# Minibinder replacements against a YCII-related domain protein

The target is a YCII-related domain-containing protein from Sordariomycetes fungi. Its site combines a helical stretch, where charged side chains surround hydrophobic ones, with a mostly polar loop and short helix.

Target sequence: MSLFRRLNPIATQFTSIPLPARTLLRPSIASSSAPRHPSFPGIISPIRTMATPAKKTEWLVVIPDKEGVHEKRLEVRPKHFEGIKPFEESGKFKMGGAVLNEVPKDGNPQNFSFYGSTIIVVADTKEEVLDIIKKDIYTENGVWDIEKVQIWPVLLAFRNP

Starting minibinder, 93 residues: GGYTAEDADFDLALFRLLKSMSAEEILEFAEDFREFLAALGVDVEFPFETAQEALNAIYSFNYPIDGGFFSPEPRRRRAILREFYELWLAAQQ

Backbone model:
């Protein structure tokens, strides 16, 4: 007999609670405050200036795993997520996830074929990006092969939800 | 936040627990969790016939691949599985 059939499920009060509708953020496209060209008619909409605002550099990072680290990666993964959460919250990391050698058949990470990890990092320099990666628990536990890390500055044309 | 130190501790504890289990124990744990989900009226498929499929179902529930890991739905799923896990541990004592 299942142990759980003897437990009182009423003590567990997970109900379907509708999430509040997301308020459309009025995204502040920072250029909307730029001065208008003097020769143009007044336009109510935001106007692009002839120069686009400076944008912080975004870096695409791809970090291969070392050989034979599959189990270690999965064991350390919760602490890795804990460590990267502040970067995700602050917007320092714009995107992140596992890079796989093939499309997985199911959702079980034990069955994934991990190549490594990828991240988009907002940083002024490549050295800043490297410093962040070197301090990650995956580096400290020998999951990431940081000697083989690839880092490129990128200009993203779009970023869909 | 969407992922706390308590979430990380739970995920690690769950990984270690499942790693320590026999195939029969995994099947019983997964069957109990499926019954827990049904009792809560949670509309999530949880199919399995073998211990490997049961592990797949547990890990897929806790780490869904079709959403951002820090988004609200994975957070809700972790809370559900954590509550079951705590009840299950209490029943072992």
């Amino acid at each position: 007999m299942s142990l759980f059939r003897r437990l009182n499920p009423i003590a567990t009060q997970f109900t379907s609670i509708p999430l509040p509708a997301r308020t459309l953020l009025r995204p502040s496209i920072a250029s909307s405050s730029a001065p208008r060209h003097p020769s143009f008619p007044g336009i109510i909409s935001p106007i692009r200036t002839m120069a686009t605002p400076a944008k912080k550099t975004e870096w695409l990072v791809v970090i291969p795993d070392k050989e034979g680290v599959h189990e270690k990666r999965l064991e350390v993964r919760p602490k890795h997520f804990e460590g990267i959460k502040p970067f995700e919250e602050s917007g320092k990391f714009k995107m992140g996830g596992a890079v796989l050698n093939e499309v997985p058949k199911d959702g079980n990470p034990q069955n994934f074929s991990f190549y490594g990890s990828t991240i988009i990092v907002v940083a002024d320099t490549k050295e800043e990006v490297l410093d962040i990666i070197k301090k990650d628990i995956y580096t400290e536990n020998g999951v990431w092969d940081i000697e083989k890390v690839q880092i490129w500055p990128v200009l993203l044309a779009f970023r869909n939800p | 936040g969407g992922y706390t130190a308590e979430d990380a501790d739970f995920d690690l504890a769950l990984f270690r627990l499942l790693k320590s289990m026999s195939a029969e124990e995994i099947l019983e744990f997964a069957e109990d969790f499926r019954e827990f989900l049904a009792a809560l009226g949670v509309d999530v498929e949880f199919p399995f016939e073998t211990a490997q499929e049961a592990l797949n179902a547990i890990y897929s529930f806790n780490y869904p691949i079709d959403g951002g890991f820090f988004s609200p739905e994975p957070r809700r799923r972790r809370a559900i599985l954590r509550e079951f896990y705590e009840l299950w541990l209490a029943a072992q004592q």

All structures and changes in binding here come from computation, not measurement.

At the start, binder helix 1 and two loops cover the target from Glu71 to Glu89. Helix 3 and the following loop meet target Asp106 to Phe112, while helices 2 and 4 touch the target's N-terminal segment. Each mutant is made from the best design so far, called the parent.

## Y3A and N56H

The Y3A/N56H mutant is predicted to bind the target worse. In the parent, binder Tyr3 lies against target Pro78, Phe81, Glu82 and Lys85, and Asn56 in helix 3 hydrogen-bonds to target Asp106, Asn108 and Asn111. Alanine removes the ring and histidine changes the hydrogen-bonding geometry. Either could be responsible, and the mutant cannot be placed reliably on the target.

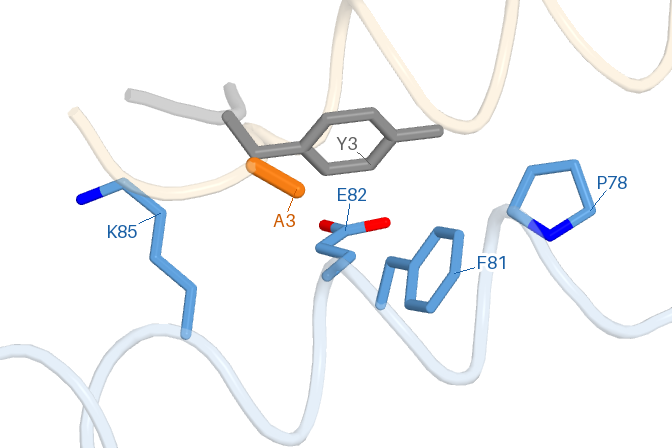
Y3A beside target Pro78, Phe81, Glu82 and Lys85, with the old side chain gray, the new one orange and target residues blue. In every panel, a dashed line is a polar contact in that particular model; some don't hold up in repeat predictions, and the text doesn't count them.

## E35H

Should the binder carry E35H, its predicted affinity holds roughly steady. Glu35 in helix 2 forms a hydrogen bond to target Ser2 and a salt bridge to Arg5, and histidine keeps neither. The binder shifts, and its Gly1 loses a backbone hydrogen bond to target Glu89. These links appear dispensable, but the parent stays.

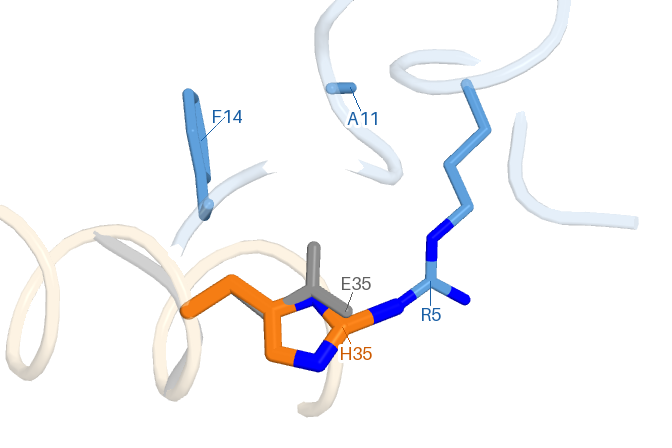
E35H with target Arg5, Ala11 and Phe14.

## A8L and E83R

For A8L with E83R, modelled binding deteriorates relative to the parent. Ala8 in helix 1 sits against target Pro78 and Glu82, and Glu83 in helix 4 against target Phe14. No dependable pose emerges. Leucine may crowd a space suited to a methyl group, though the charge reversal could also matter.

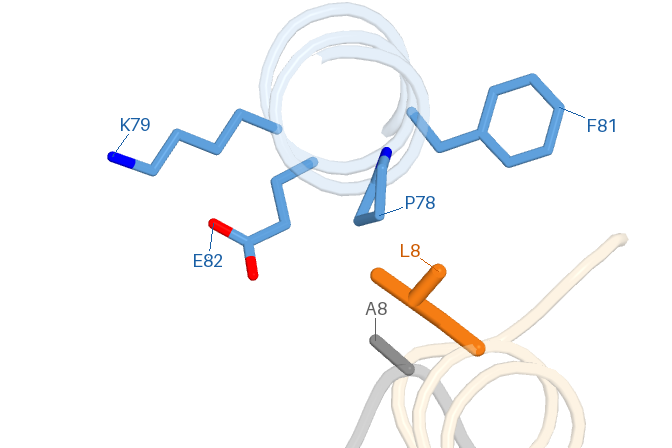
A8L with target Pro78, Lys79, Phe81 and Glu82.

## A5N

With A5N, the computed association seems to weaken. Binder Ala5 only grazes target Glu82, and the mutant's placement is uncertain, so contacts explain little. Asparagine favors helices less than alanine does and may unsettle the start of helix 1.

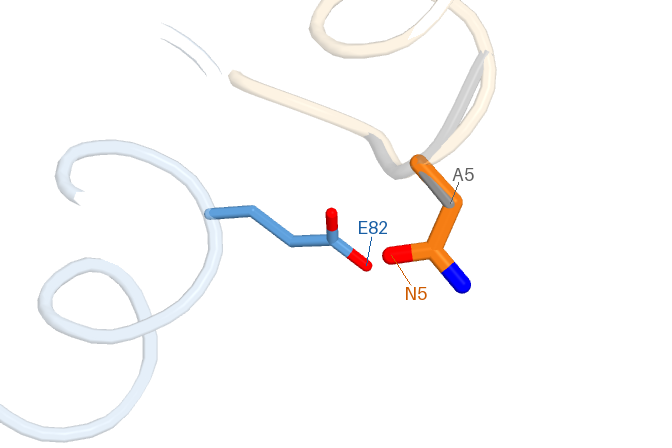
A5N with target Glu82.

## A39L

Swap in A39L and the binder is expected to bind much like the parent. Ala39 in helix 2 has no lasting contact, whereas leucine reaches target Phe4. Losses elsewhere may offset this: binder Tyr3 leaves target Pro78, Asp32 loses its hydrogen bond to target Ser2, and Glu35 its salt bridge to target Arg5. The replacement is not kept.

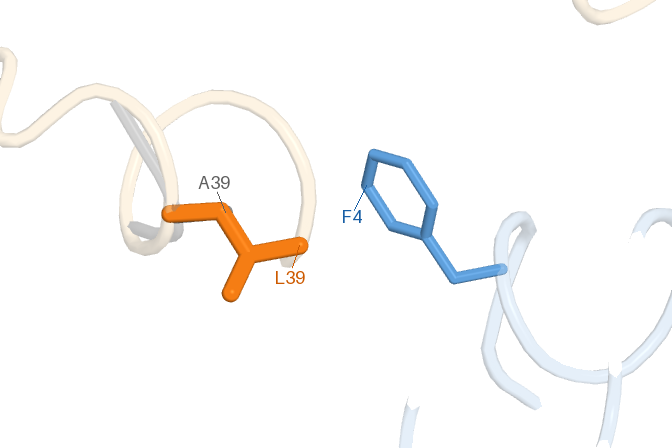
A39L with target Phe4.

## K19D and F70M

The K19D/F70M mutant binds worse in the prediction. Lys19 in helix 1 pairs with target Glu71, and the binder's loop residue Phe70 nestles against target Phe81, Ile84 and Glu88. The new contacts are unresolved. Aspartate would plausibly repel Glu71, and flexible methionine may fill the ring's place poorly.

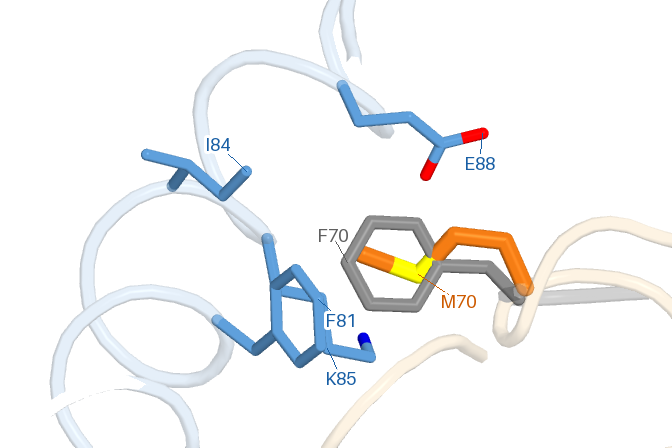
F70M with target Phe81, Ile84, Lys85 and Glu88.

## G1N and F70Y

Should the binder carry G1N and F70Y, its affinity is expected to fall. Binder Gly1 bonds through its backbone to target Glu89, and asparagine may restrict that backbone. Tyrosine adds a hydroxyl that could be awkward near target Phe81 and Ile84. With no trustworthy pose, both explanations remain tentative.

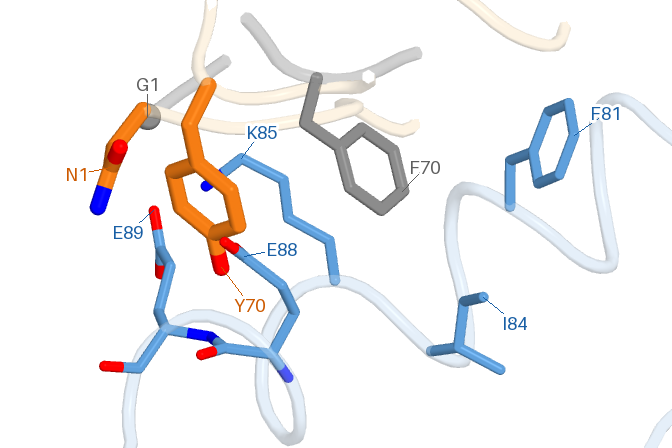
F70Y and G1N with target Phe81, Ile84, Lys85, Glu88 and Glu89.

## K19F and N56Q

For K19F with N56Q, predicted binding falls below the parent's, and the complex is poorly defined. Phenylalanine cannot keep the salt bridge to target Glu71. Glutamine retains the amide of binder Asn56, but its extra carbon may push that group out of register with target Asp106, Asn108 and Asn111.

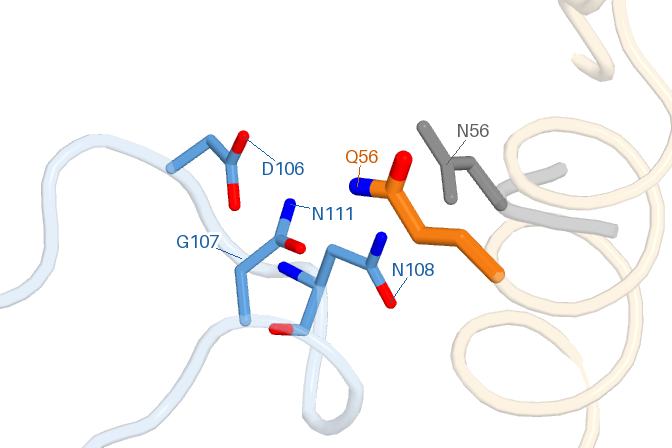
N56Q with target Asp106, Gly107, Asn108 and Asn111.

## A5F and R76F

With A5F and R76F, the modelled association seems to deteriorate. Binder Ala5 just brushes target Glu82, and Arg76 in helix 4 has no stable target partner. The mutant has no clear pose, and the old contacts do not explain why. Two potentially exposed aromatic rings may suit the binder's surface poorly.

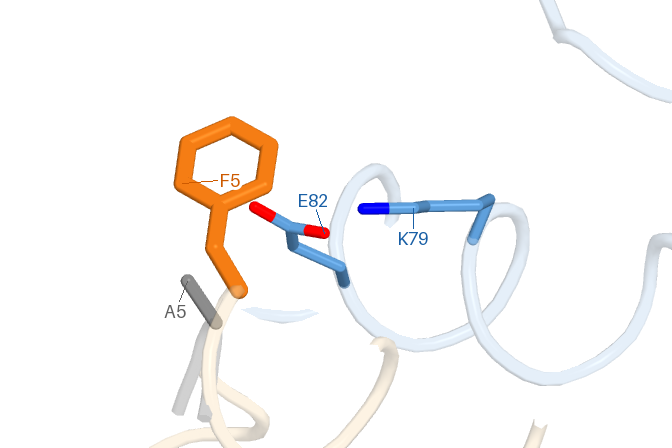
A5F with target Lys79 and Glu82.

## Y3L and L40A

Swap in Y3L and L40A and the result is a weaker predicted binder, without a settled position on the target. Leucine may not span target Pro78, Phe81, Glu82 and Lys85 as the flat ring of binder Tyr3 does. Leu40 in helix 2 hardly reaches target Thr12, but shortening it could disturb the binder's own packing.

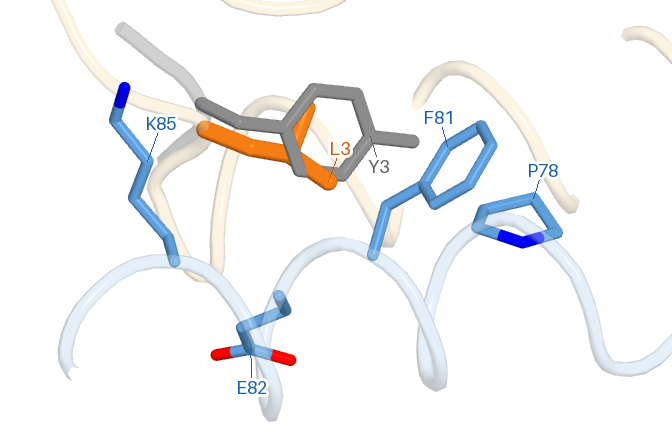
Y3L with target Pro78, Phe81, Glu82 and Lys85.

## A5K and E35D

The A5K/E35D mutant is predicted to bind about as well as the parent, which is retained. Where Ala5 skimmed target Glu82, lysine brings a like charge near target Lys79. Binder Asp35 lacks glutamate's links to target Ser2 and Arg5, and in the shifted pose binder Asp32 also leaves Ser2. Again, these N-terminal contacts seem to contribute little.

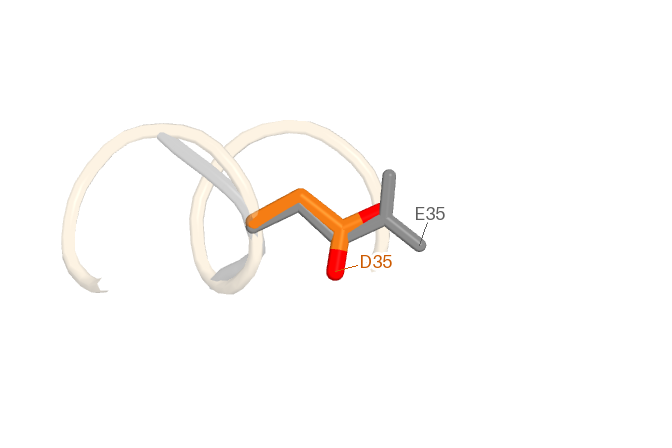
E35D, with no target residue near enough to be drawn.

## A8M and A91W

Should the binder carry A8M and A91W, its computed affinity drops. Binder Ala8 fits against target Pro78 and Glu82, and Ala91 in helix 4 against target Leu3. Both replacements add bulk, so crowding at either spot is plausible, although there is no reliable complex to confirm it.

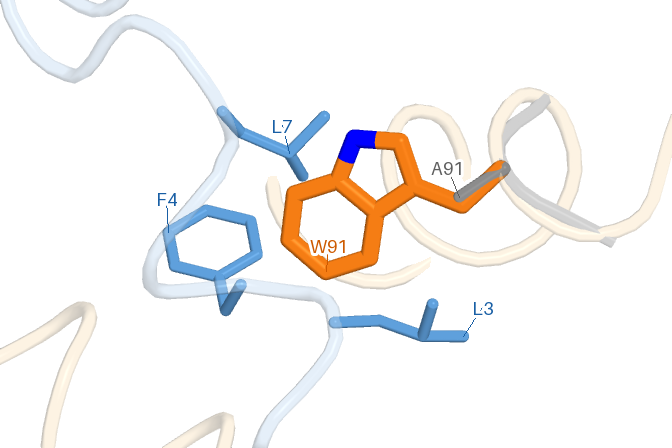
A91W with target Leu3, Phe4 and Leu7.

## R16Q and I65L

For R16Q with I65L, predicted binding is essentially unchanged. The salt bridge from Arg16 in helix 1 to target Glu75 dwindles to a glancing touch. In the binder's loop, Leu65 keeps isoleucine's contact with target Phe112 and adds Gly107. The effects may cancel or both be small, and neither replacement is carried forward.

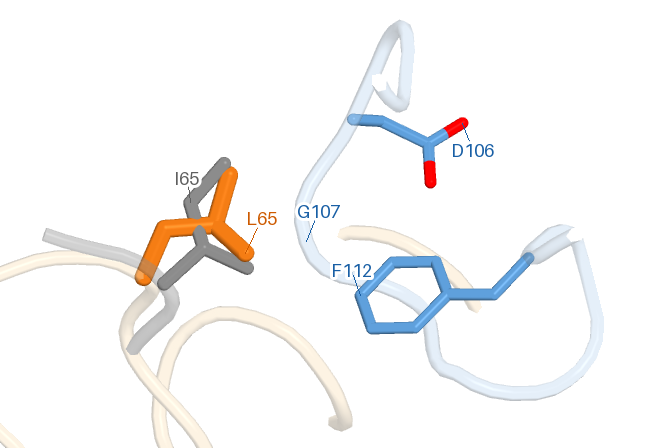
I65L with target Asp106, Gly107 and Phe112.

## L87E

With L87E, the modelled association seems to improve, and this mutant becomes the parent. Leu87 in helix 4 rests on target Phe4, whereas glutamate only brushes target Leu3 and Arg5. The pose moves, separating binder Asp32 from target Ser2 and breaking the salt bridge between binder Glu35 and target Arg5. No strong new contact explains the gain; a looser hold on the N-terminal segment may let the binder sit better elsewhere.

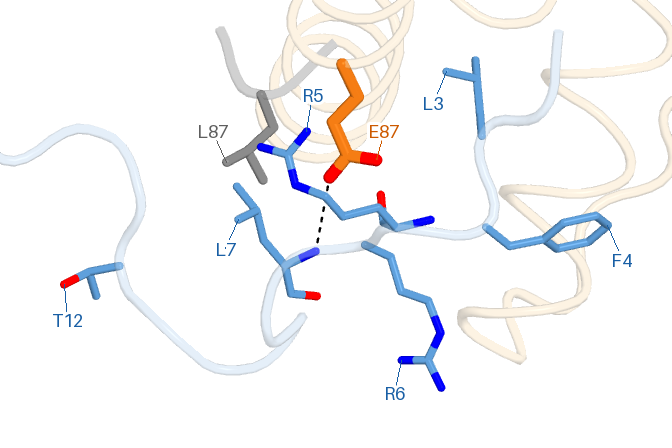
L87E with target Leu3, Phe4, Arg5, Arg6, Leu7 and Thr12.

## A39E and N62Q

Swap in A39E and N62Q and the design ends up a far stronger predicted binder, so both join L87E in the parent. The pose shifts, yet neither position 39 in helix 2 nor position 62 in helix 3 holds a steady target contact before or after. An electrostatic or conformational effect is possible, but neither replacement can be credited alone.

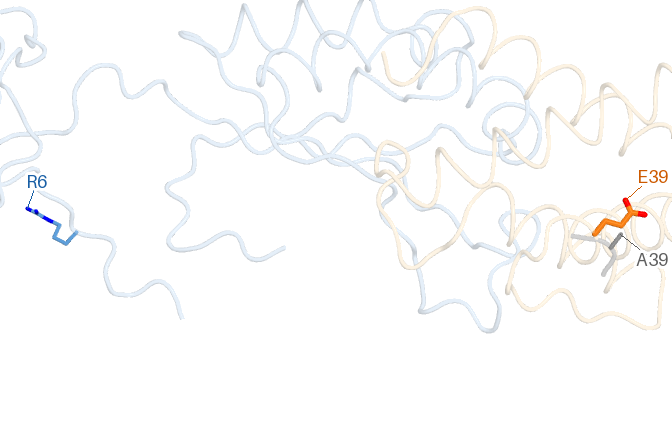
A39E with target Arg6.

## Q52K and G67D

The Q52K/G67D mutant is computed to bind better, and both replacements are kept. Gln52 in helix 3 lightly touches target Asn108, while lysine has no lasting partner. Binder loop position 67 has none as either glycine or aspartate. The binder moves and its Tyr63 leaves target Arg77, so the contacts do not account for the improvement.

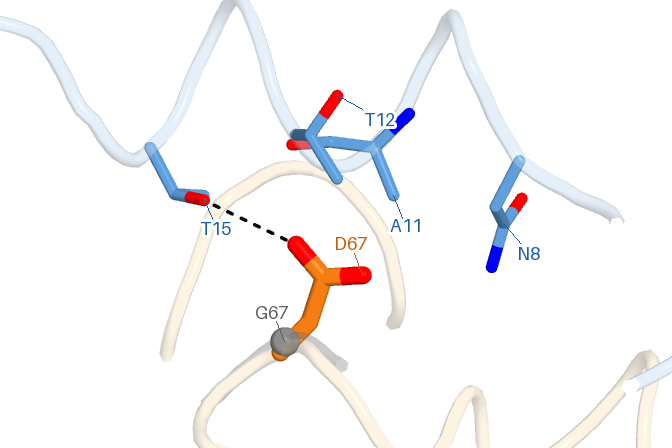
G67D with target Asn8, Ala11, Thr12 and Thr15.

## Y3F and R77K

Should the binder carry Y3F and R77K, its predicted affinity falls steeply, leaving no credible pose. Binder Arg77 in helix 4 makes no steady target contact, whereas Tyr3 covers target Pro78, Phe81, Glu82 and Lys85. This suggests that the tyrosine hydroxyl matters, though a structural role for the arginine cannot be excluded.

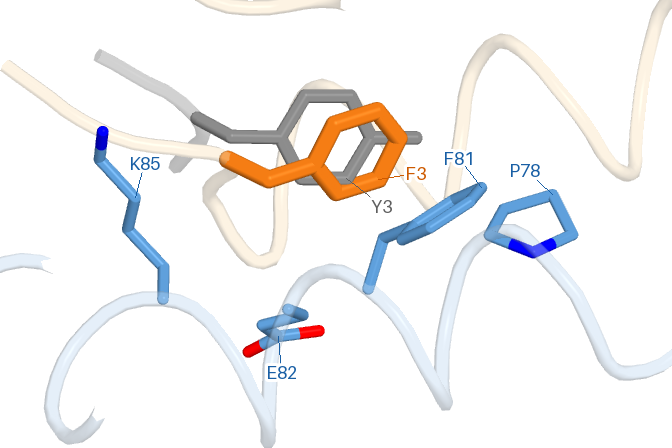
Y3F with target Pro78, Phe81, Glu82 and Lys85.

## P47N and P64Y

For P47N with P64Y, modelled binding deteriorates relative to the parent. Neither binder loop position engages the target consistently, before or after. As the pose shifts, binder Tyr63 regains target Arg77 and Ile65 loses target Gly107. Proline restricts the backbone, so these replacements may loosen loops that position the interface.

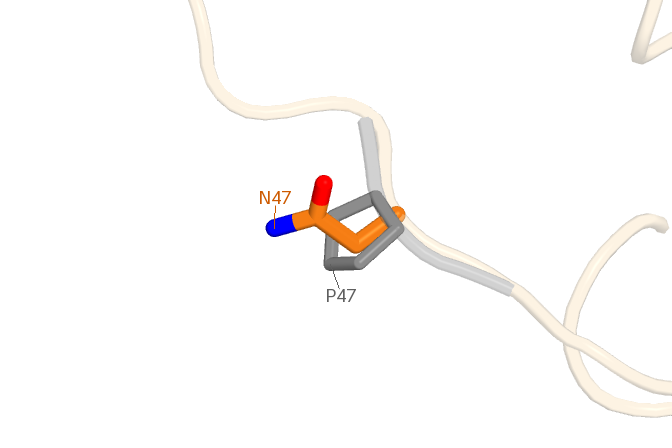
P47N, with no target residue near enough to be drawn.

## The resulting design and what the target favors

The best design carries A39E, Q52K, N62Q, G67D and L87E. It is predicted to bind far better than the start, with a confidently modelled interface.

Final sequence: GGYTAEDADFDLALFRLLKSMSAEEILEFAEDFREFLAELGVDVEFPFETAKEALNAIYSFQYPIDDGFFSPEPRRRRAILREFYEEWLAAQQ

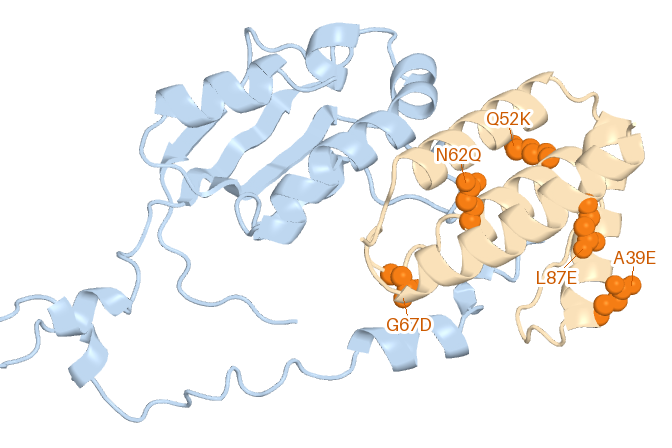
The final complex, with the target pale blue, the binder pale orange and the side chains changed by A39E, Q52K, N62Q, G67D and L87E as orange spheres.

The predictions favor aromatic binder residues around target Phe81, namely Tyr3, Phe69 and Phe70. Along helix 1, small Ala8 fits against target Pro78, and hydrophobic Leu12 and Phe15 cover target Glu75, with Phe15 also reaching Leu74. Binder Asp9, Arg16 and Lys19 complement target Lys79, Glu75 and Glu71, respectively, although the Arg16 bridge appears negotiable. At the polar patch, the short amide of binder Asn56 bonds to target Asn108 and Asn111, while Tyr59, Tyr63 and Ile65 lie along target Gly107 to Gln110.

Outside this core, the predictions favor polar or charged side chains at the five replaced positions, with only Glu87 tested alone. Gripping the target's N-terminal segment appears unnecessary. They disfavor asparagine at binder position 5 and, on the less certain evidence of paired replacements, enlarging Ala8, replacing Tyr3, Lys19, Asn56 or Phe70, and removing both Pro47 and Pro64.